Substitutions at the interface between a nanobody and an NTF2-like protein

The target is a nuclear transport factor 2 (NTF2) family protein from a Planctomycetota bacterium, possibly one domain of a longer chain. The binder is a nanobody of 124 residues. Every structure and every outcome described here is computed, and nothing has been tested at the bench. Residues are numbered sequentially along each chain, not by an antibody scheme.

Target sequence: MSISRETLQRYLDVHNAAIDAGDFAALVQLFAPDGELHFVGIDFGPFAGRDAIAAAFRERPPINKLALTSVTADGNKATAVYATAENPGERAGTLVLTTDDELIRRLTISVIKRPTDG

Starting nanobody: QVQLQESGGGLVQAGGSLRLSCAASGRTSSLGSMGWFRQAPGKEREFVAAVLFLFNYPYYADSVKGRFTISRDNAKNTVFLQMNSLKPEDTAVYYCAGSKSLGSLRSPGDYDYWGKGTQVTVSS

Predicted structure:
């Protein structure tokens, strides 16, 4: 199993546990010290370095637990489709993660826009 | 299913403030977003504000940016709309809406659940 696949699974597990705890410090520690957090589909970030990432989670803490619906991983890169754990049939977006050793070098969280009625 | 109940509407003078509440009940953990729409007589229902629960991310219509703030309580079952610097053109019935989706939600068709509305009247 690739390091990037294992790291992505750790991210998801720690993310969901952090919601229960109301504390994202453990999640931030999964990033490399100069690691990056990026968002696509919302105007938030990017954030470089653990201090900025910690501030991002403090400013807008996630509320929904996530579940992965597919994962592909090759070497130090993993890509997953995710949904909320409460609505696993409703695709919410993608996660793209790269690793440096066992730490997250870059995480990109994409949010899928729902079609409008017009 | 999810039920939504608005409160906090009323009559206010121009320049004043009101705070709307929307209490969600039922299967509230299935919600990915909640928002507010408004409808004035003879007009279509228009987007006001929404919060995406994934990262507690707010969206606003241009007409209300800087004046209105959407927020959510610690229990995640109630969403608030703080309306400041109110104008007569803000007069409308305000509807709370909820969606299972995490996407950017600006159209009525994006929402799965609706409240019955609360009247806001801003006098000049």
């Amino acid at each position: 199993m690739s390091i990037s696949r294992e790291t992505l699974q750790r991210y998801l597990d720690v993310h969901n546990a952090a919601i229960d705890a109301g504390d994202f410090a453990a999640l931030v520690q999964l990033f490399a010290p100069d690691g990056e957090l990026h968002f696509v589909g919302i105007d938030f970030g990017p954030f470089a370095g653990r201090d900025a990432i910690a501030a991002a989670f403090r400013e807008r803490p996630p509320i929904n637990k996530l579940a992965l619906t597919s994962v592909t991983a090759d070497g130090n890169k993993a890509t997953a489709v995710y949904a909320t754990a409460e609505n696993p049939g409703e695709r919410a977006g993608t996660l793209v993660l790269t690793t440096d050793d066992e730490l997250i070098r870059r995480l990109t969280i994409s949010v899928i826009k729902r079609p409008t009625d017009g | 299913q999810v039920q939504l109940q608005e409160s906090g509407g009323g009559l206010v003078q121009a320049g004043g403030s009101l705070r709307l509440s929307c209490a969600a009940s039922g299967r509230t953990s299935s919600l990915g977003s909640m928002g507010w729409f408004r409808q004035a007589p003879g007009k279509e229902r228009e987007f006001v504000a929404a919060v995406l629960f994934l990262f507690n991310y707010p969206y606003y219509a241009d007409s209300v940016k800087g004046r209105f703030t959407i927020s959510r309580d610690n229990a995640k079952n109630t969403v608030f709309l703080q309306m400041n610097s109110l104008k007569p053109e803000d007069t409308a019935v305000y509807y709370c809406a909820g969606s299972k989706s995490l996407g950017s939600l600006r159209s009525p068709g994006d929402y799965d659940y609706w409240g019955k509305g609360t009247q806001v009247t801003v006098s000049s």

In the starting model, all three CDRs meet the target. In CDR1, S29 hydrogen-bonds to the target's E86, and the backbone of S30 bonds to N87. CDR2 supplies much of the apolar contact: F53 lies against I63, L54 against Y82, and F55 against F39 and P62, while Y57 covers I42, D43, F44 and R60. In CDR3, L102 rests on T84 and A92, and D112 forms a salt bridge with R114. The target thus offers a greasy strand surface (F39, L66, Y82, I109, V111) bordered by loops that carry charges, notably E86, E90, R60 and R114. Each design below is compared with the running best, which at first is this starting nanobody.

The first design carries L54V, in the middle of CDR2. The L54V mutant should bind the target less avidly than the running best. L54 lies against the target's Y82, but with valine the model settles on no reliable placement, so the new contacts cannot be read. Valine is the shorter side chain and probably fills the space beside the tyrosine less well. The starting nanobody remains the running best.

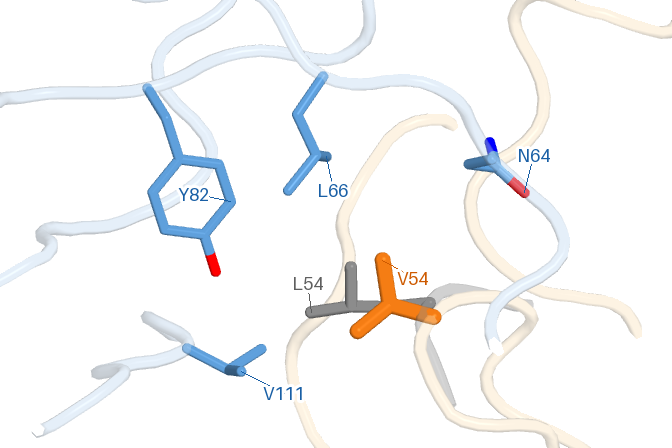
Close-up of L54V, with the old side chain in gray, the new one in orange and the target's N64, L66, Y82 and V111 in blue. Here and below, any dashes link polar atoms that lie close in one sampled model; the discussion ignores those that don't recur across predictions.

The next design combines F55D in CDR2 with D110T in CDR3. With F55D and D110T, the association of this binder with the target seems to deteriorate badly. F55 sits on the target's F39 and P62, while the backbone of D110 hydrogen-bonds to R114. The variant has no dependable pose, so neither new residue can be assigned a contact. A charged aspartate is likely to be a poor neighbor for F39 and P62, but the two substitutions came together and their shares cannot be separated. The running best is unchanged.

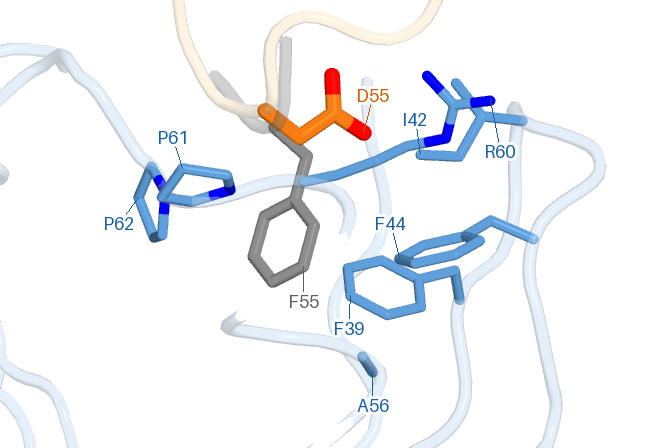
Close-up of F55D, the variant laid onto the earlier design's pose, with the target's F39, I42, F44, A56, R60, P61 and P62.

The next design carries F53G, again in CDR2. Against the target, the F53G variant performed better than the running best, as far as the model can tell. F53 packs on the target's I63 and shares a backbone-to-backbone hydrogen bond with it. G53 gives up the packing but keeps that bond and adds another with N64. Elsewhere, K100 now rests on E90, and L102 reaches N64 and Y82, though S29 loses its bond to E86. A plausible reading is that, without a bulky side chain, the loop can lie closer to the target's backbone. F53G is carried forward.

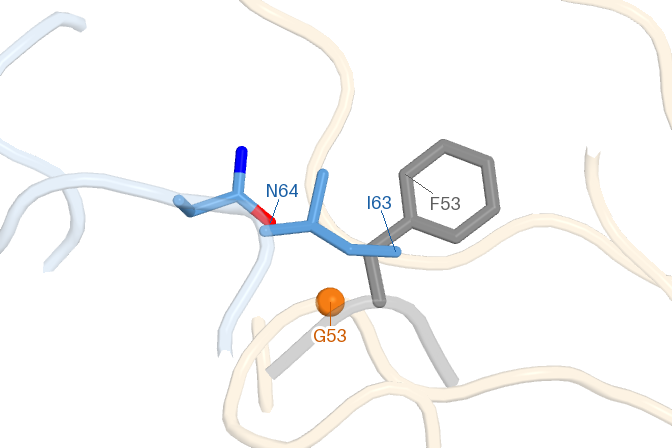
Close-up of F53G, with the target's I63 and N64.

The next design returns to position 54 with L54M. Against the running best, L54M is predicted to leave the binder a poorer binder. Both L54 and M54 pack on the target's L66 and Y82, so the direct contacts look alike. The differences lie around them: S29 regains its bond to E86, but G53 loses its backbone bond with I63, and L102 loses Y82. Methionine is longer and more flexible than leucine, which may disturb the fit here, though the contacts at 54 do not show it directly. L54 stays.

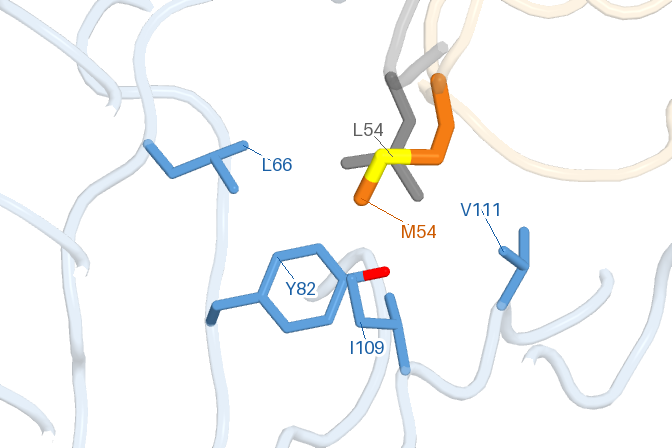
Close-up of L54M, with the target's L66, Y82, I109 and V111.

The next design carries F55Y, which adds a hydroxyl to the ring at position 55. Computed for F55Y: weaker binding to the target. In the running best, F55 touches L37, F39, F44, F57, R60 and P62. Y55 keeps F39, F57 and P62, gains I109 and hydrogen-bonds to the target's Y11, but loses L37, F44 and R60. G53 also loses its bond with I63, L54 its contact with L66, and K100 its contact with E90. The polar hydroxyl probably sits awkwardly in so apolar a setting, and its one new bond does not appear to make up for the losses. F55 stays.

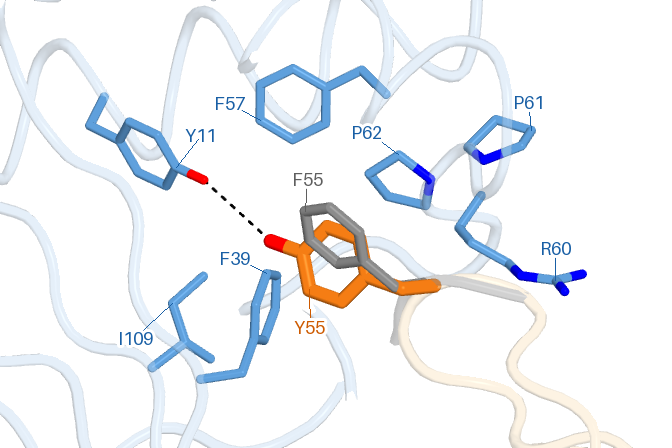
Close-up of F55Y, with the target's Y11, F39, F57, R60, P61, P62 and I109.

The next design pairs S33A in CDR1 with S104I in CDR3. The S33A and S104I mutant should bind the target far more avidly than the running best. Position 33 has no steady contact with the target either before or after. At 104, serine makes only a marginal contact with V111, whereas isoleucine packs on I42 and K113 and its backbone bonds to the backbones of I112 and R114. S29 also bonds to E86, S101 to E90, and L105 now lies against R114. The larger apolar side chain at 104 offers a likely explanation, but the pair was never split, so S33A may contribute too. Both are carried forward.

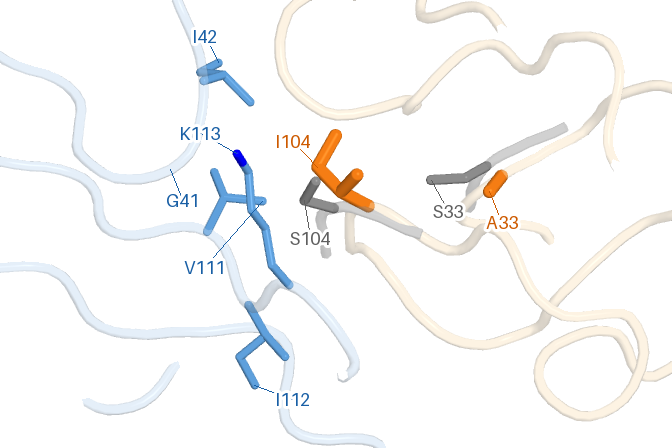
Close-up of S104I and S33A, with the target's G41, I42, V111, I112 and K113.

The next design carries G53L, placing a side chain back at position 53. With G53L, the association of this binder with the target seems to deteriorate sharply. G53 has a backbone bond with I63, while L53 only grazes I63 and N64. The backbone of L54 picks up bonds to both of those residues, but S29 loses E86, F55 loses L37, and P58 loses R60. Bulk at 53 probably pushes the loop out of its register with the target. G53 stays.

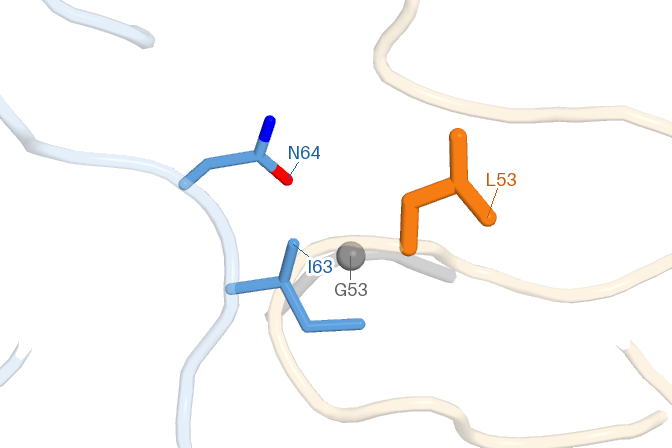
Close-up of G53L, with the target's I63 and N64.

The next design carries F55V. Against the target, the F55V variant performed better than the running best, again by prediction. F55 touches L37, F39, F44, F57, R60 and P62, and V55 keeps only F39, F44 and R60. In exchange, L54 now reaches F39 and I109, and G53 adds a backbone bond with N64. The cost falls on I104, which loses its backbone bonds with I112 and R114 and its packing on K113. The smaller apolar side chain may leave room for L54 to settle more deeply. F55V is carried forward.

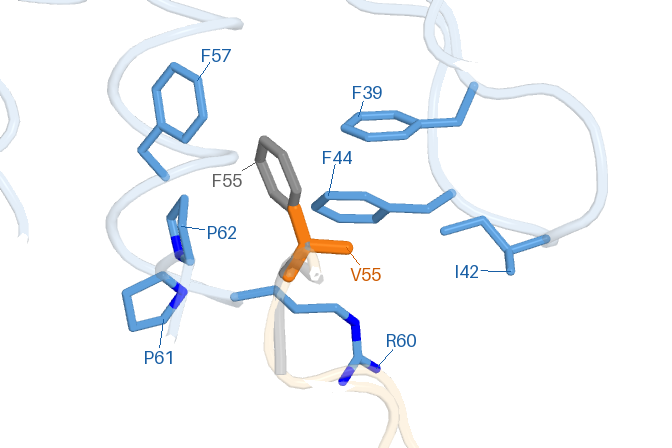
Close-up of F55V, with the target's F39, I42, F44, F57, R60, P61 and P62.

The next design carries V55Q at the same position. Against the running best, V55Q is predicted to leave the binder a far poorer binder. V55 packs on F39, F44 and R60, but the glutamine variant has no trustworthy pose from which to read its contacts. Glutamine carries a polar amide, which is probably costly to bury against two phenylalanines. V55 stays.

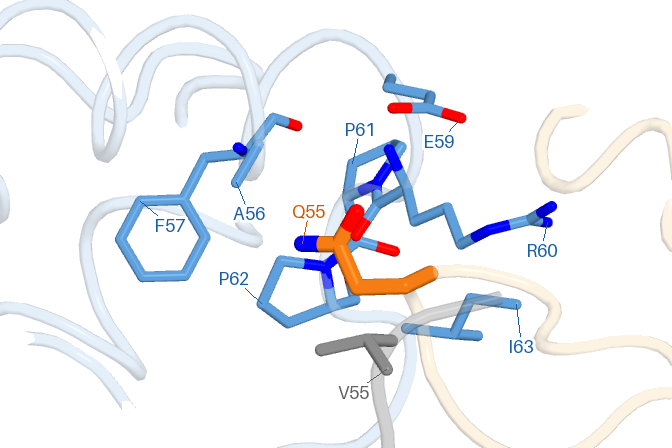
Close-up of V55Q, the variant laid onto the earlier design's pose, with the target's A56, F57, E59, R60, P61, P62 and I63.

The next design carries L54M once more, now alongside V55. Computed for L54M: weaker binding to the target. L54 touches F39, L66, Y82 and I109, while M54 keeps F39, Y82 and I109 and exchanges L66 for V111. N56 also loses its contact with P61. These shifts are small and do not clearly explain the result, although it agrees with the earlier one for methionine here. L54 stays.

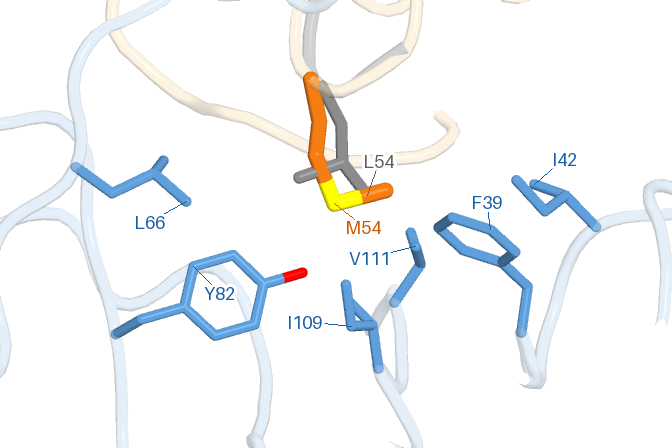
Close-up of L54M, with the target's F39, I42, L66, Y82, I109 and V111.

The next design combines S30T in CDR1 with N56G in CDR2. The S30T and N56G mutant should bind the target far less avidly than the running best. S30 packs on E86 and its backbone bonds to N87, while N56 packs on R60, P61 and I63 and its backbone bonds to R60. The variant has no reliable pose. Glycine lacks the side chain that asparagine lays on those three residues, which may matter, but the effect of S30T cannot be told apart from it. Both original residues stay.

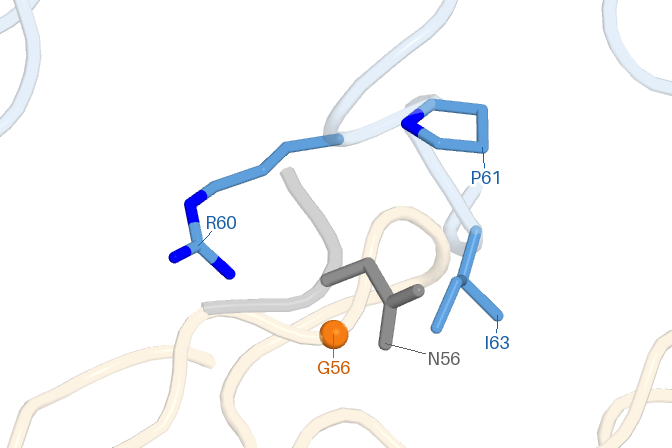
Close-up of N56G, the variant laid onto the earlier design's pose, with the target's R60, P61 and I63.

The next design carries L105R in CDR3. With L105R, the association of this binder with the target seems to deteriorate greatly. L105 packs on the target's R114, and the arginine variant again lacks a dependable pose. The likely trouble is charge, since two positive side chains would face each other. L105 stays.

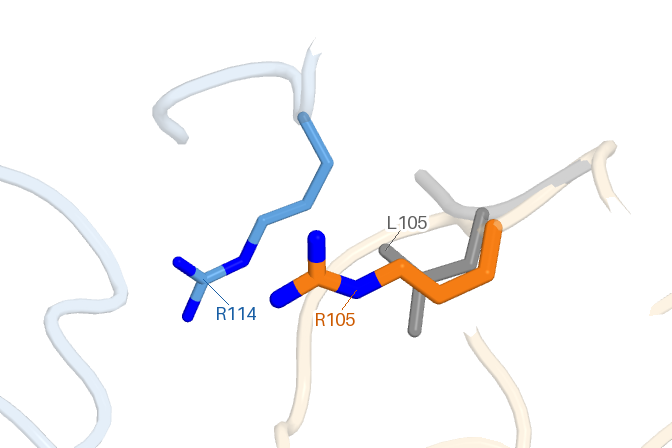
Close-up of L105R, the variant laid onto the earlier design's pose, with the target's R114.

The next design combines V55F and P58Y, both in CDR2. Against the target, the V55F and P58Y variant performed far worse than the running best in the model. F55 contacts F39, F44, F57 and P62 but gives up R60, and Y58 only brushes R60, on which P58 packs. L54 loses F39 and I109, and N56 loses P61. The larger ring at 55 may crowd L54, but P58Y could account for part or most of the drop. V55 and P58 stay.

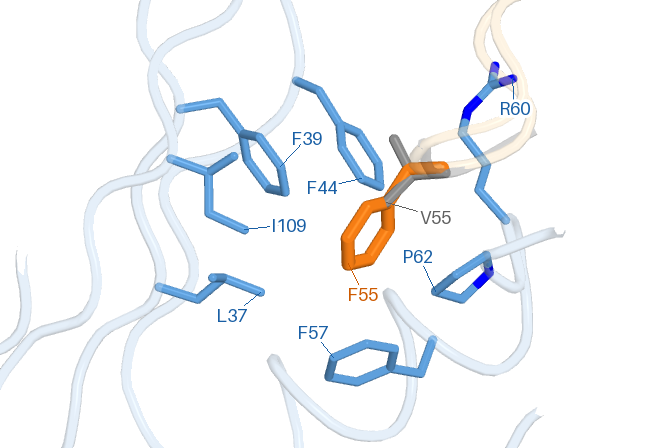
Close-up of V55F, with the target's L37, F39, F44, F57, R60, P62 and I109.

The next design carries G109L in CDR3. Against the running best, G109L is predicted to leave the binder a far poorer binder. Position 109 has no steady contact with the target in either form, so the loss is not a direct one. L52 gains I42, but G53 loses its bond with N64, and L54 loses F39 and I109. Glycine allows backbone shapes that leucine does not, so the loop may have been forced to change. G109 stays.

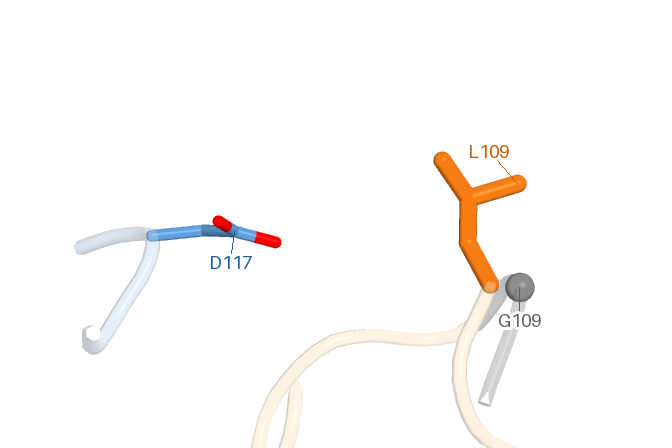
Close-up of G109L, with the target's D117.

The next design combines R27K in CDR1 with G53V in CDR2. Computed for R27K and G53V: far weaker binding to the target. R27 forms a salt bridge with E86, and G53 has backbone bonds with I63 and N64, but the variant's own contacts cannot be read with confidence. Lysine keeps the positive charge, so bulk at 53 is the more natural suspect, though the pair does not prove it. The running best is unchanged.

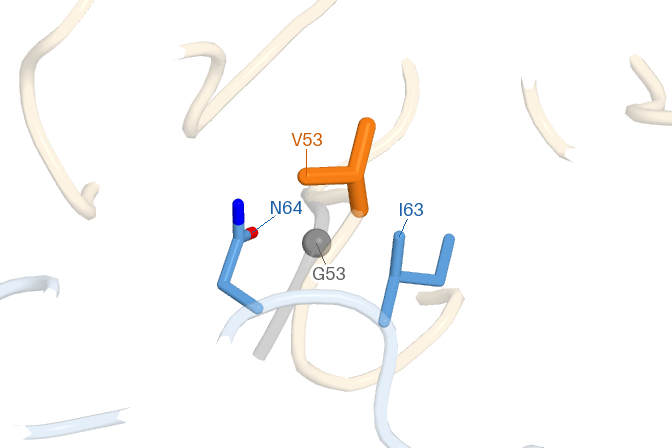
Close-up of G53V, the variant laid onto the earlier design's pose, with the target's I63 and N64.

The overall best is therefore the nanobody carrying S33A, F53G, F55V and S104I, which is predicted to bind far better than the starting design.

Final nanobody: QVQLQESGGGLVQAGGSLRLSCAASGRTSSLGAMGWFRQAPGKEREFVAAVLGLVNYPYYADSVKGRFTISRDNAKNTVFLQMNSLKPEDTAVYYCAGSKSLGILRSPGDYDYWGKGTQVTVSS

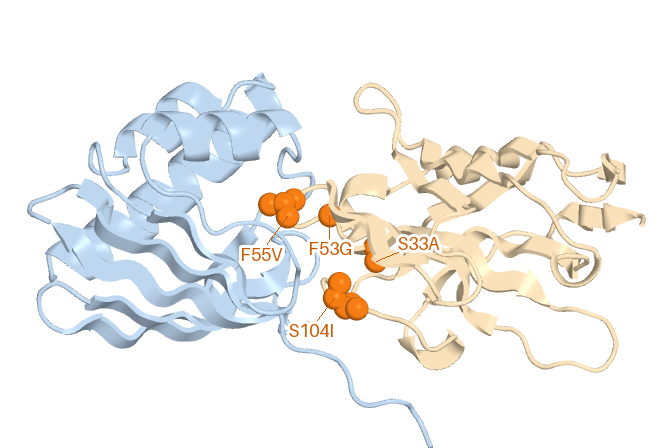
The whole final complex, with the target in pale blue, the binder in pale orange and the side chains that differ from the start as orange spheres.

What the predictions favor is a CDR2 that lies close to the target, with apolar side chains of the right size. Position 54 calls for leucine, which reaches F39, L66, Y82 and I109; valine and methionine both fared worse. Position 55 wants a compact apolar residue against F39 and F44. Valine was preferred to phenylalanine, while tyrosine, glutamine and, in a paired design, aspartate all did worse. Position 53 is best left as glycine, whose backbone bonds with I63 and N64: leucine was much worse, and valine was too, though in company with R27K.

Around this core, N56, Y57 and P58 cover R60 and its neighbors, and N56 and P58 were changed only in paired designs that did badly. In CDR1, R27, S29 and S30 meet E86 and N87, where a positive charge and small polar groups suit the acidic and polar surface. In CDR3, L102 covers T84 and A92, S101 bonds to E90, and an apolar residue at 104 probably helps against I42, with S33A sharing any credit. L105 should stay apolar beside R114, where a positive charge is best avoided. G109 is worth keeping even though it touches nothing, a reminder that a residue can matter through the shape of its loop.